Biochemist: The target is large ribosomal subunit protein bL9 from Spiroplasma, possibly just one domain of it: MKVILIKDVKGKGKVNDVIDVADGYAKNYLIKEGFAIPTTSANLAKLNVVLSQQAAQKAATKASLEELKATLEELTLNFKLKVHDNKTFGSVSLTQIEDRLAKEFNLKVDKKKFIDNNNLTSFGLHYLKIKLAPNIIATLKVMVEKKES

The starting minibinder is: QHSFRSIFNRRFQRIARRGARLEEEGFMNEEQIQEMERAMEEFEEAFKQFEKEAEQGKLTPASEERFQKRLLKLLISMLQVIFEALEQAAEAQ

Computed backbone of the complex, before any changes:
């Protein structure tokens, strides 16, 4: 018989799954012990509302991450490094970039979300990739300029 | 050809509508509502000034960059409220 899980059941499914199991297992264990409910028209209607709400929330989160990606890609962060022997003196770290985003834009991006974990050691324009979600990657522009000294 | 100002305004409207929905659904506290309203009002004021200076031919590369940076900061502030509200909505399920 088909039942709707209301708790996770190892090896059978997760909450809100509809599973098809032996009638005795469904009636004498899953339903009796409070792990599942029958697939009545009322229960399926309630489940469909929950699943629709979860899908809408997931879509809203994705749309908001796409907006953040677009906003980040319009930014250019500017840093200055001293020159030593025709090269940069020091580097721009991911921590400095994280701090700059927080200070200038009130944007909290964990440095672990940066795909390349290398400090910036040369002058010029750099493109850093930030993994906002598994399938949403933003490209942040960082300009490293010569500091007059 | 499209205008950066037109793009900013469309993004603002999308973000504002999403915020209004989350507020209506009860997923924002009073501080979040106030921060969203503050950021929206400041965006509209800054956007109006940006348009005015563009129409008057007063924009320089430096002043345009300052306007764009301020508008982006305000959009980010709005998005952070939305992310907090979305997290609260997820916890309510």
């Amino acid at each position: 018989m088909k039942v709707i899980l209301i708790k996770d059941v190892k090896g059978k499914g997760k909450v809100n799954d509809v599973i098809d199991v032996a009638d005795g297992y469904a009636k004498n264990y899953l339903i009796k012990e409070g792990f599942a409910i029958p697939t009545t028209s009322a229960n399926l209607a309630k489940l469909n509302v929950v699943l629709s709400q979860q899908a809408a929330q997931k879509a809203a989160t994705k749309a908001s991450l796409e907006e953040l990606k677009a906003t980040l890609e319009e930014l250019t962060l500017n840093f200055k490094l001293k020159v030593h022997d025709n090269k940069t003196f020091g580097s721009v770290s991911l921590t400095q970039i994280e701090d700059r985003l927080a200070k200038e834009f009130n944007l909290k991006v964990d440095k672990k979300k940066f795909i390349d974990n290398n400090n910036l050691t040369s002058f010029g324009l750099h493109y850093l990739k930030i993994k906002l979600a598994p399938n949403i990657i933003a490209t942040l522009k960082v300009m490293v300029e010569k500091k007059e000294s | 050809q499209h205008s950066f100002r037109s793009i900013f305004n469309r993004r603002f409207q999308r973000i504002a509508r999403r915020g209004a929905r989350l507020e209506e659904e009860g997923f924002m506290n009073e501080e979040q509502i106030q921060e969203m309203e503050r950021a929206m009002e400041e965006f509209e004021e800054a956007f109006k000034q940006f348009e005015k200076e563009a129409e008057q031919g007063k924009l320089t590369p430096a002043s345009e960059e300052r306007f764009q940076k301020r508008l982006l900061k305000l959009l980010i502030s709005m998005l952070q409220v939305i992310f907090e509200a979305l997290e609260q909505a997820a916890e309510a399920q």

How does it sit?

Structural biologist: The structures are predicted, and every binding verdict is computed from them rather than measured. The binder's first and third helices lie along a target helix. From the first, R11, R14, I15 and R18 meet the target between A63 and T71, with R14 forming a salt bridge to target E67. From the third, L72, I76, L79 and F83 cover a largely nonpolar surface including target L65, L68, L75, F105 and L107.

Biochemist: Taking that as the parent sequence, what is the predicted consequence of L79P?

Structural biologist: Greatly reduced binding. Binder L79 rests against target E67 and L68, while the mutant has no reliable placement. Proline probably distorts the third helix as well as removing leucine's packing.

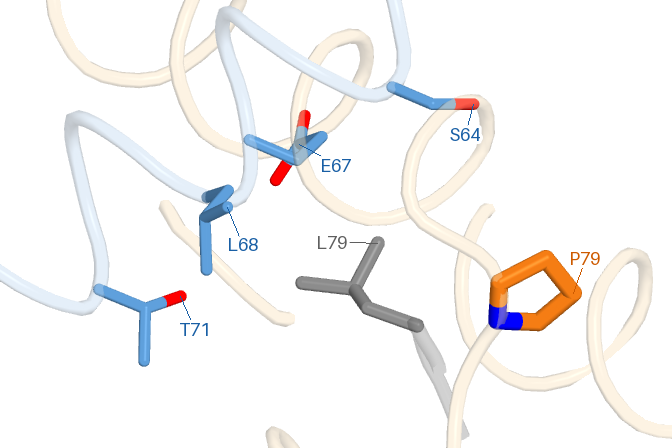
L79P is overlaid on the earlier pose, with the old side chain gray, the new one orange, and target S64, E67, L68 and T71 blue. Throughout, dashed lines are the polar contacts of just the one model drawn; the text follows the consensus of the predictions, so the two can differ.

Biochemist: Is predicted binding diminished in the R18E mutant?

Structural biologist: Yes, severely. Arginine in the first helix leans on target A63, whereas glutamate only grazes target A60 and S64, and binder R11 loses target A70. A negative charge may be unwelcome so near target E67.

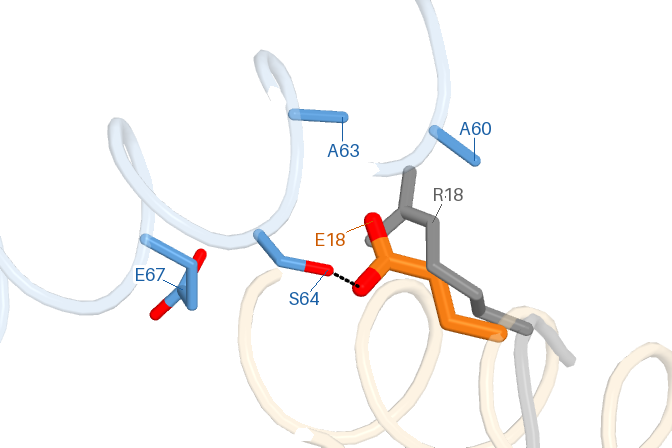
R18E is shown with target A60, A63, S64 and E67.

Biochemist: Does K69V+K73N render the binder less effective?

Structural biologist: No, it is predicted to be about equally effective, though in a different pose. In the third helix, K69 forms a salt bridge with target E104, and K73 lies against target E104 and F105. V69 instead meets target L77 and F105, and N73 meets target L107. The new packing may offset the lost charge pair. The parent sequence stays.

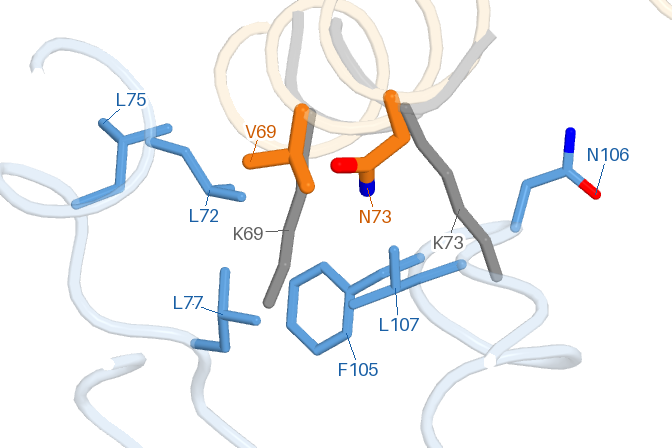
K69V+K73N is shown with the old binder overlaid on the new pose, beside target L77, F105 and L107.

Biochemist: Tell me whether L79W+A89H binds better or worse than the parent sequence.

Structural biologist: Far worse, by prediction. Binder L79 normally meets target E67 and L68, and A89, further along that helix, brushes target Q57. With both swaps, no convincing complex emerges. Tryptophan may be too bulky, but histidine could share the blame.

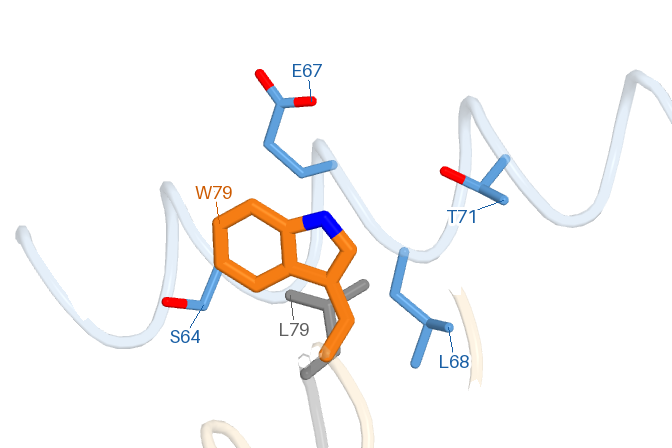
L79W is shown with target S64, E67, L68 and T71.

Biochemist: Does L72K give better affinity?

Structural biologist: No, predicted affinity is about equal, so it isn't kept. Lysine preserves this third-helix leucine's contacts with target E74 and L75 and adds a hydrogen bond to the E74 backbone. Its long carbon chain plausibly stands in for leucine.

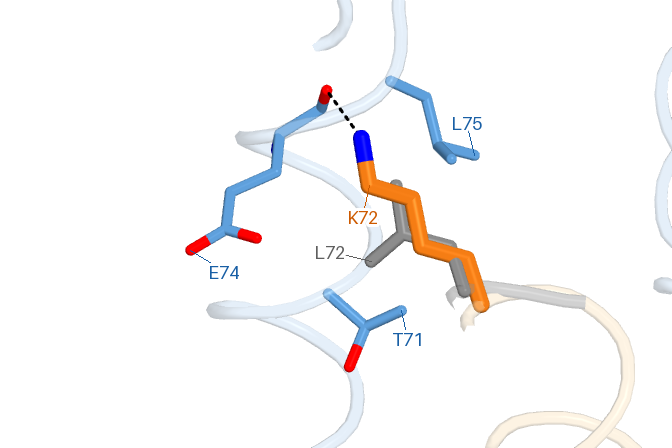
L72K is shown with target T71, E74 and L75.

Biochemist: True or false: R14K+L79F binds less tightly than the parent sequence.

Structural biologist: True, much less tightly in the model. Binder R14 and L79 both engage target E67, and the mutant cannot be placed with any certainty. Every mutant replacing L79 so far fares badly, suggesting a close fit for leucine, although here lysine's shorter reach could also matter.

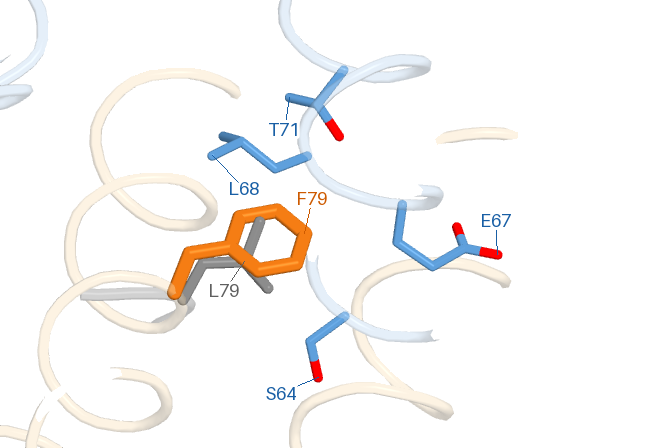
L79F is shown with target S64, E67, L68 and T71.

Biochemist: Summarise what L72E does to binding.

Structural biologist: Predicted binding falls sharply. Leucine's packing against target E74 and L75 gives way to an uncertain docking. Since lysine is tolerated here, repulsion from target E74 seems a likelier cause than simply losing leucine.

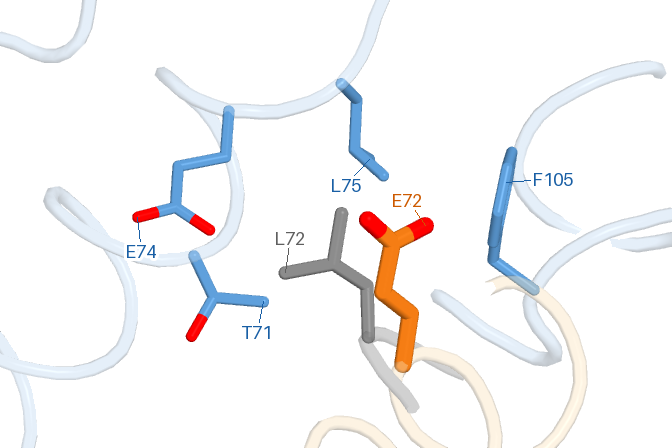
L72E is shown with target T71, E74, L75 and F105.

Biochemist: Is binding diminished with Q68R?

Structural biologist: No, it is predicted to be enhanced. Glutamine at this third-helix position has no lasting target contact, but arginine hydrogen-bonds to the backbone of target E74. Its length and positive charge probably suit that acidic neighbourhood. Q68R joins the parent sequence.

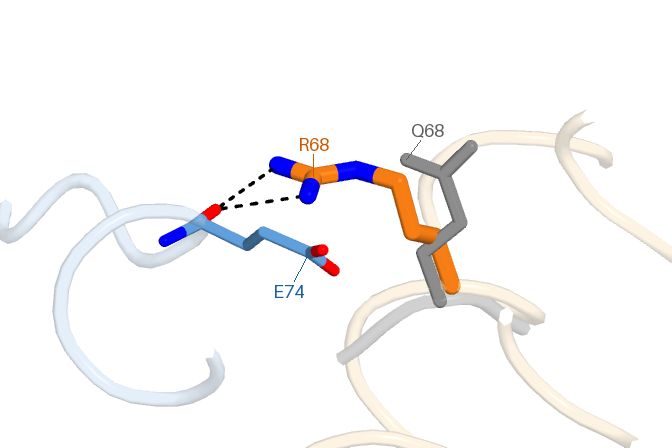
Q68R is shown with target E74.

Biochemist: Does E25R make the binder less effective?

Structural biologist: No, it is about equally effective in the prediction. E25, in the first helix, has no steady partner, and arginine only skims target Q57. Binder K69 gains contact with target F105, to no evident benefit, and the swap is dropped.

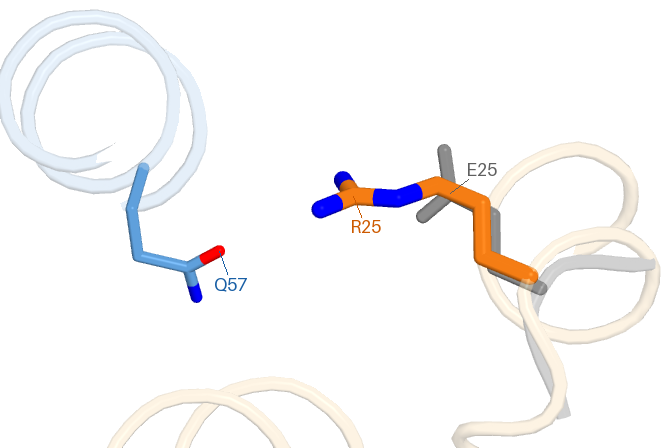
E25R is shown with target Q57.

Biochemist: Does R18H leave binding better or worse?

Structural biologist: Neither; modelled binding looks about equal. In the parent sequence, R18 touches target A63 and hydrogen-bonds to target S64. Histidine keeps the S64 bond, sits against target A60 and S64, and bonds to the A60 backbone. It seems an even trade, and arginine stays.

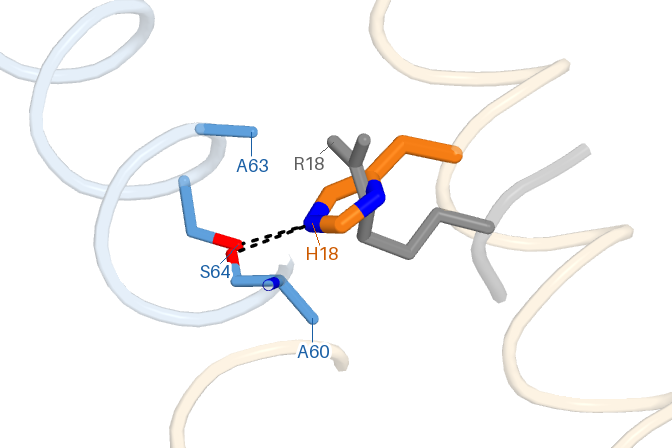
R18H is shown with target A60, A63 and S64.

Biochemist: Does R18I give better affinity than the parent sequence has?

Structural biologist: Yes, better predicted affinity. Isoleucine gives up the bond to target S64 but covers target A60 as well as A63, and their methyl groups probably suit a compact nonpolar partner. Binder L22 also reaches target A60, binder R14 settles against target E67, and binder R11 hydrogen-bonds to target T71. R18I is carried forward with Q68R.

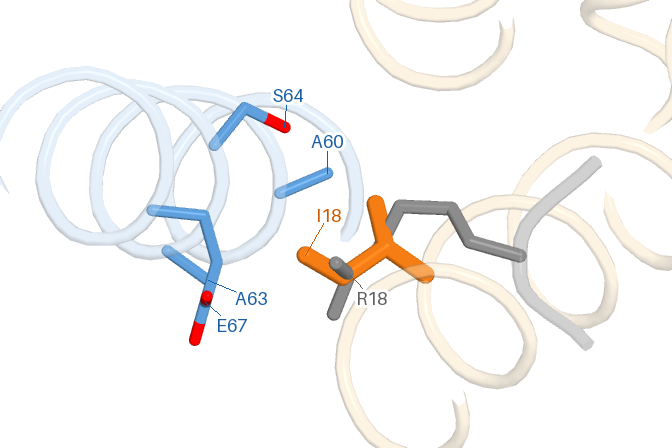
R18I is shown with target A60, A63, S64 and E67.

Biochemist: True or false: the L86F mutant binds less tightly.

Structural biologist: True, according to the prediction. Either side chain, late in the third helix, contacts target Q57, A60 and T61. However, binder I18 and L22 lose target A60, and binder R11 loses its bond to target T71, although binder L72 regains target L75. The larger ring may nudge the first helix away. Leucine stays.

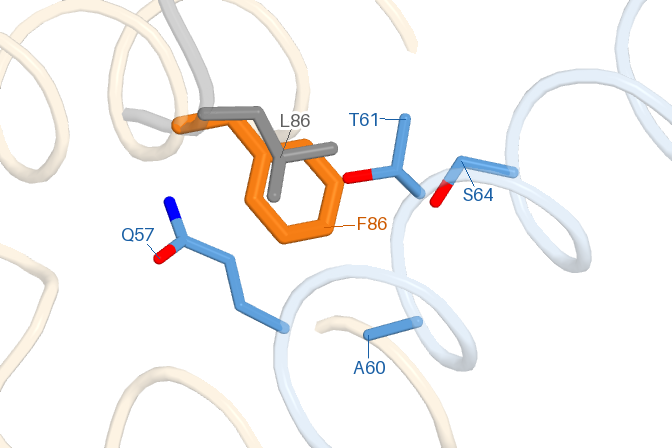
L86F is shown with target Q57, A60, T61 and S64.

Biochemist: What is the binding consequence of Q80Y+Q93R?

Structural biologist: Predicted binding is essentially unaltered. Q80, in the third helix, hydrogen-bonds to the backbone of target N106, while tyrosine bonds to that of target K108 and rests on target L107. At the binder's tail, R93 loses glutamine's bond to target Q57. Gains and losses may cancel, and neither swap is kept.

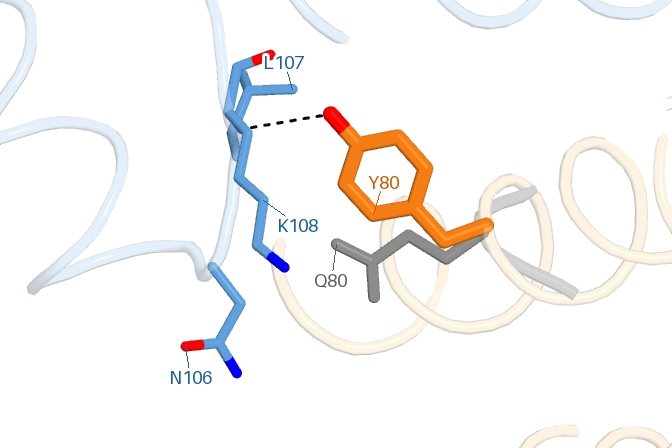
Q80Y is shown with target N106, L107 and K108.

Biochemist: Is binding diminished in E25K+E45R?

Structural biologist: No, it is expected to be about the same. Binder position 25 now touches target A56 with either charge, and position 45, in the second helix, has no consistent target contact before or after. The parent sequence is unchanged.

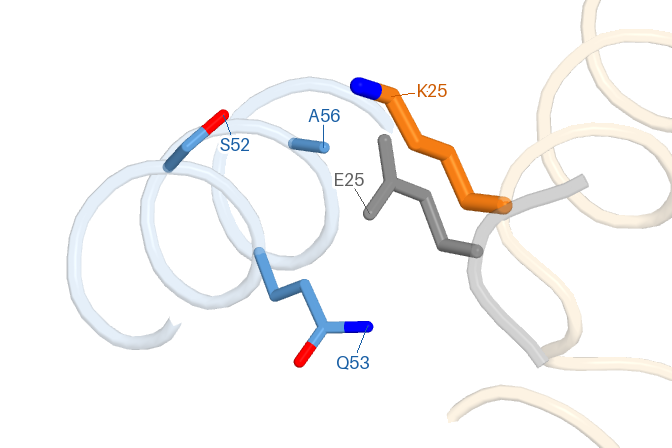
E25K is shown with target S52, Q53 and A56.

Biochemist: Does K69V alone render the binder less effective?

Structural biologist: No, computed binding is roughly equal. Lysine lies against target E104 and F105 and forms a salt bridge with E104, whereas valine hardly reaches F105. That bridge therefore looks dispensable, though the swap isn't adopted.

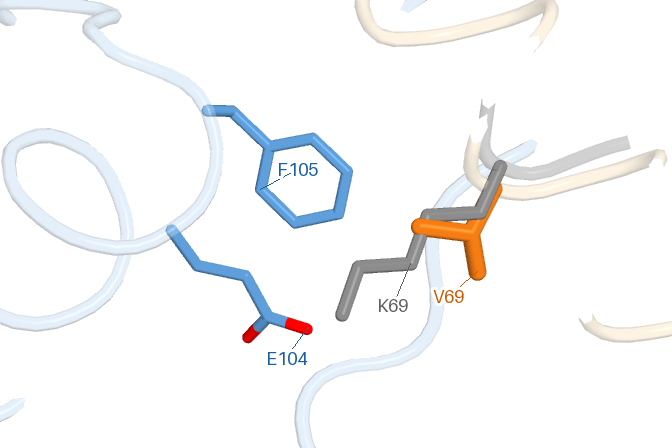
K69V is shown with target E104 and F105.

Biochemist: Tell me whether Q80L+A89V leaves binding better or worse.

Structural biologist: Better, as modelled. L80 trades glutamine's backbone hydrogen bond for packing against the same target residue, N106, and V89 presses on target Q57, which alanine only brushes. Binder I7, F27 and L72 gain target E74, A56 and L75 respectively, while first-helix contacts with target A60 and the bond to target T71 are lost. Fuller nonpolar packing may explain the gain, but neither swap can be credited alone. Both enter the parent sequence.

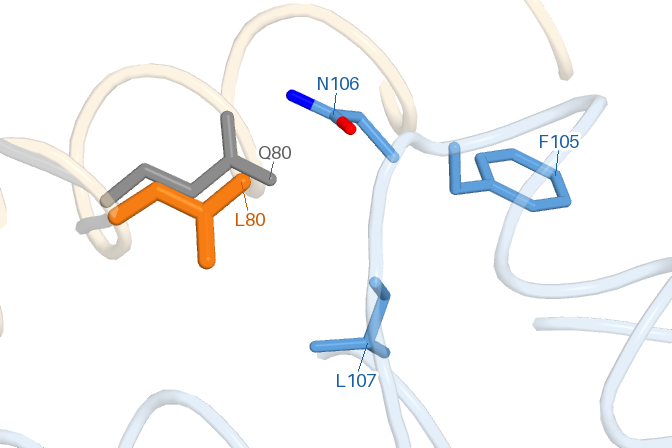
Q80L is shown with target F105, N106 and L107.

Biochemist: Does M28L give better affinity?

Structural biologist: No, about equal predicted affinity. Neither side chain in this binder loop holds a contact with the target, and methionine stays.

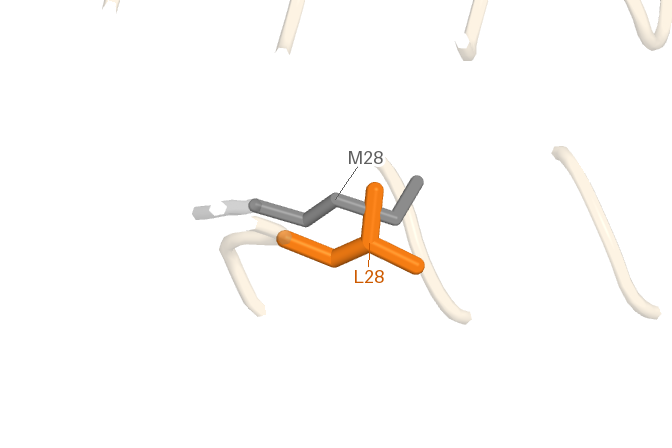
M28L is shown with no target residue close enough to draw.

Biochemist: Which design comes out best overall?

Structural biologist: The one carrying R18I+Q68R+Q80L+A89V, which has a confidently modelled interface and is predicted to bind far better than the start: QHSFRSIFNRRFQRIARIGARLEEEGFMNEEQIQEMERAMEEFEEAFKQFEKEAEQGKLTPASEERFRKRLLKLLISMLLVIFEALEQVAEAQ

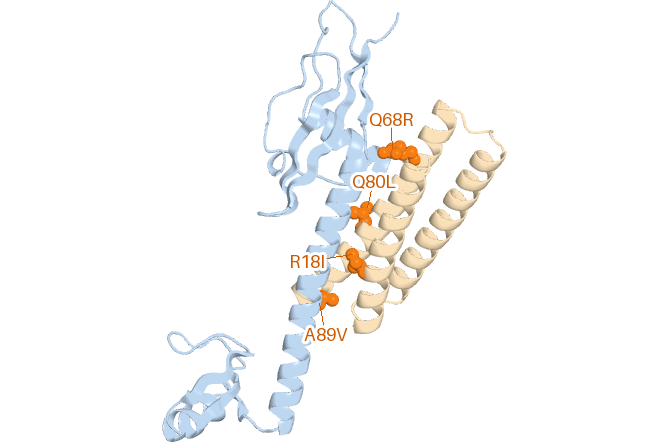
The whole final complex is shown with the target pale blue, the binder pale orange, and side chains that differ from the start as orange spheres.

Biochemist: So what does this target want from a binder?

Structural biologist: The predictions favor a nonpolar face on the third helix, with binder I76, L79, F83 and L86 at its heart, although I76 and F83 are implicated by contacts alone. Leucine is favored at binder positions 79 and 86, and L80 with V89 helps as a pair. On the first helix, isoleucine at 18 suits the target's alanine patch.

Around that face, the favored design sets positive charges against the target's acids, with salt bridges from binder R14 to target E67 and from binder R68 to target E74. Binder position 72 accepts leucine or lysine, while 25, 28, 45 and 69 tolerate the swaps tried. The predictions argue against glutamate at 18 or 72, proline at 79 and phenylalanine at 86. Aromatic rings at 79 also look risky, though they appear only alongside other swaps.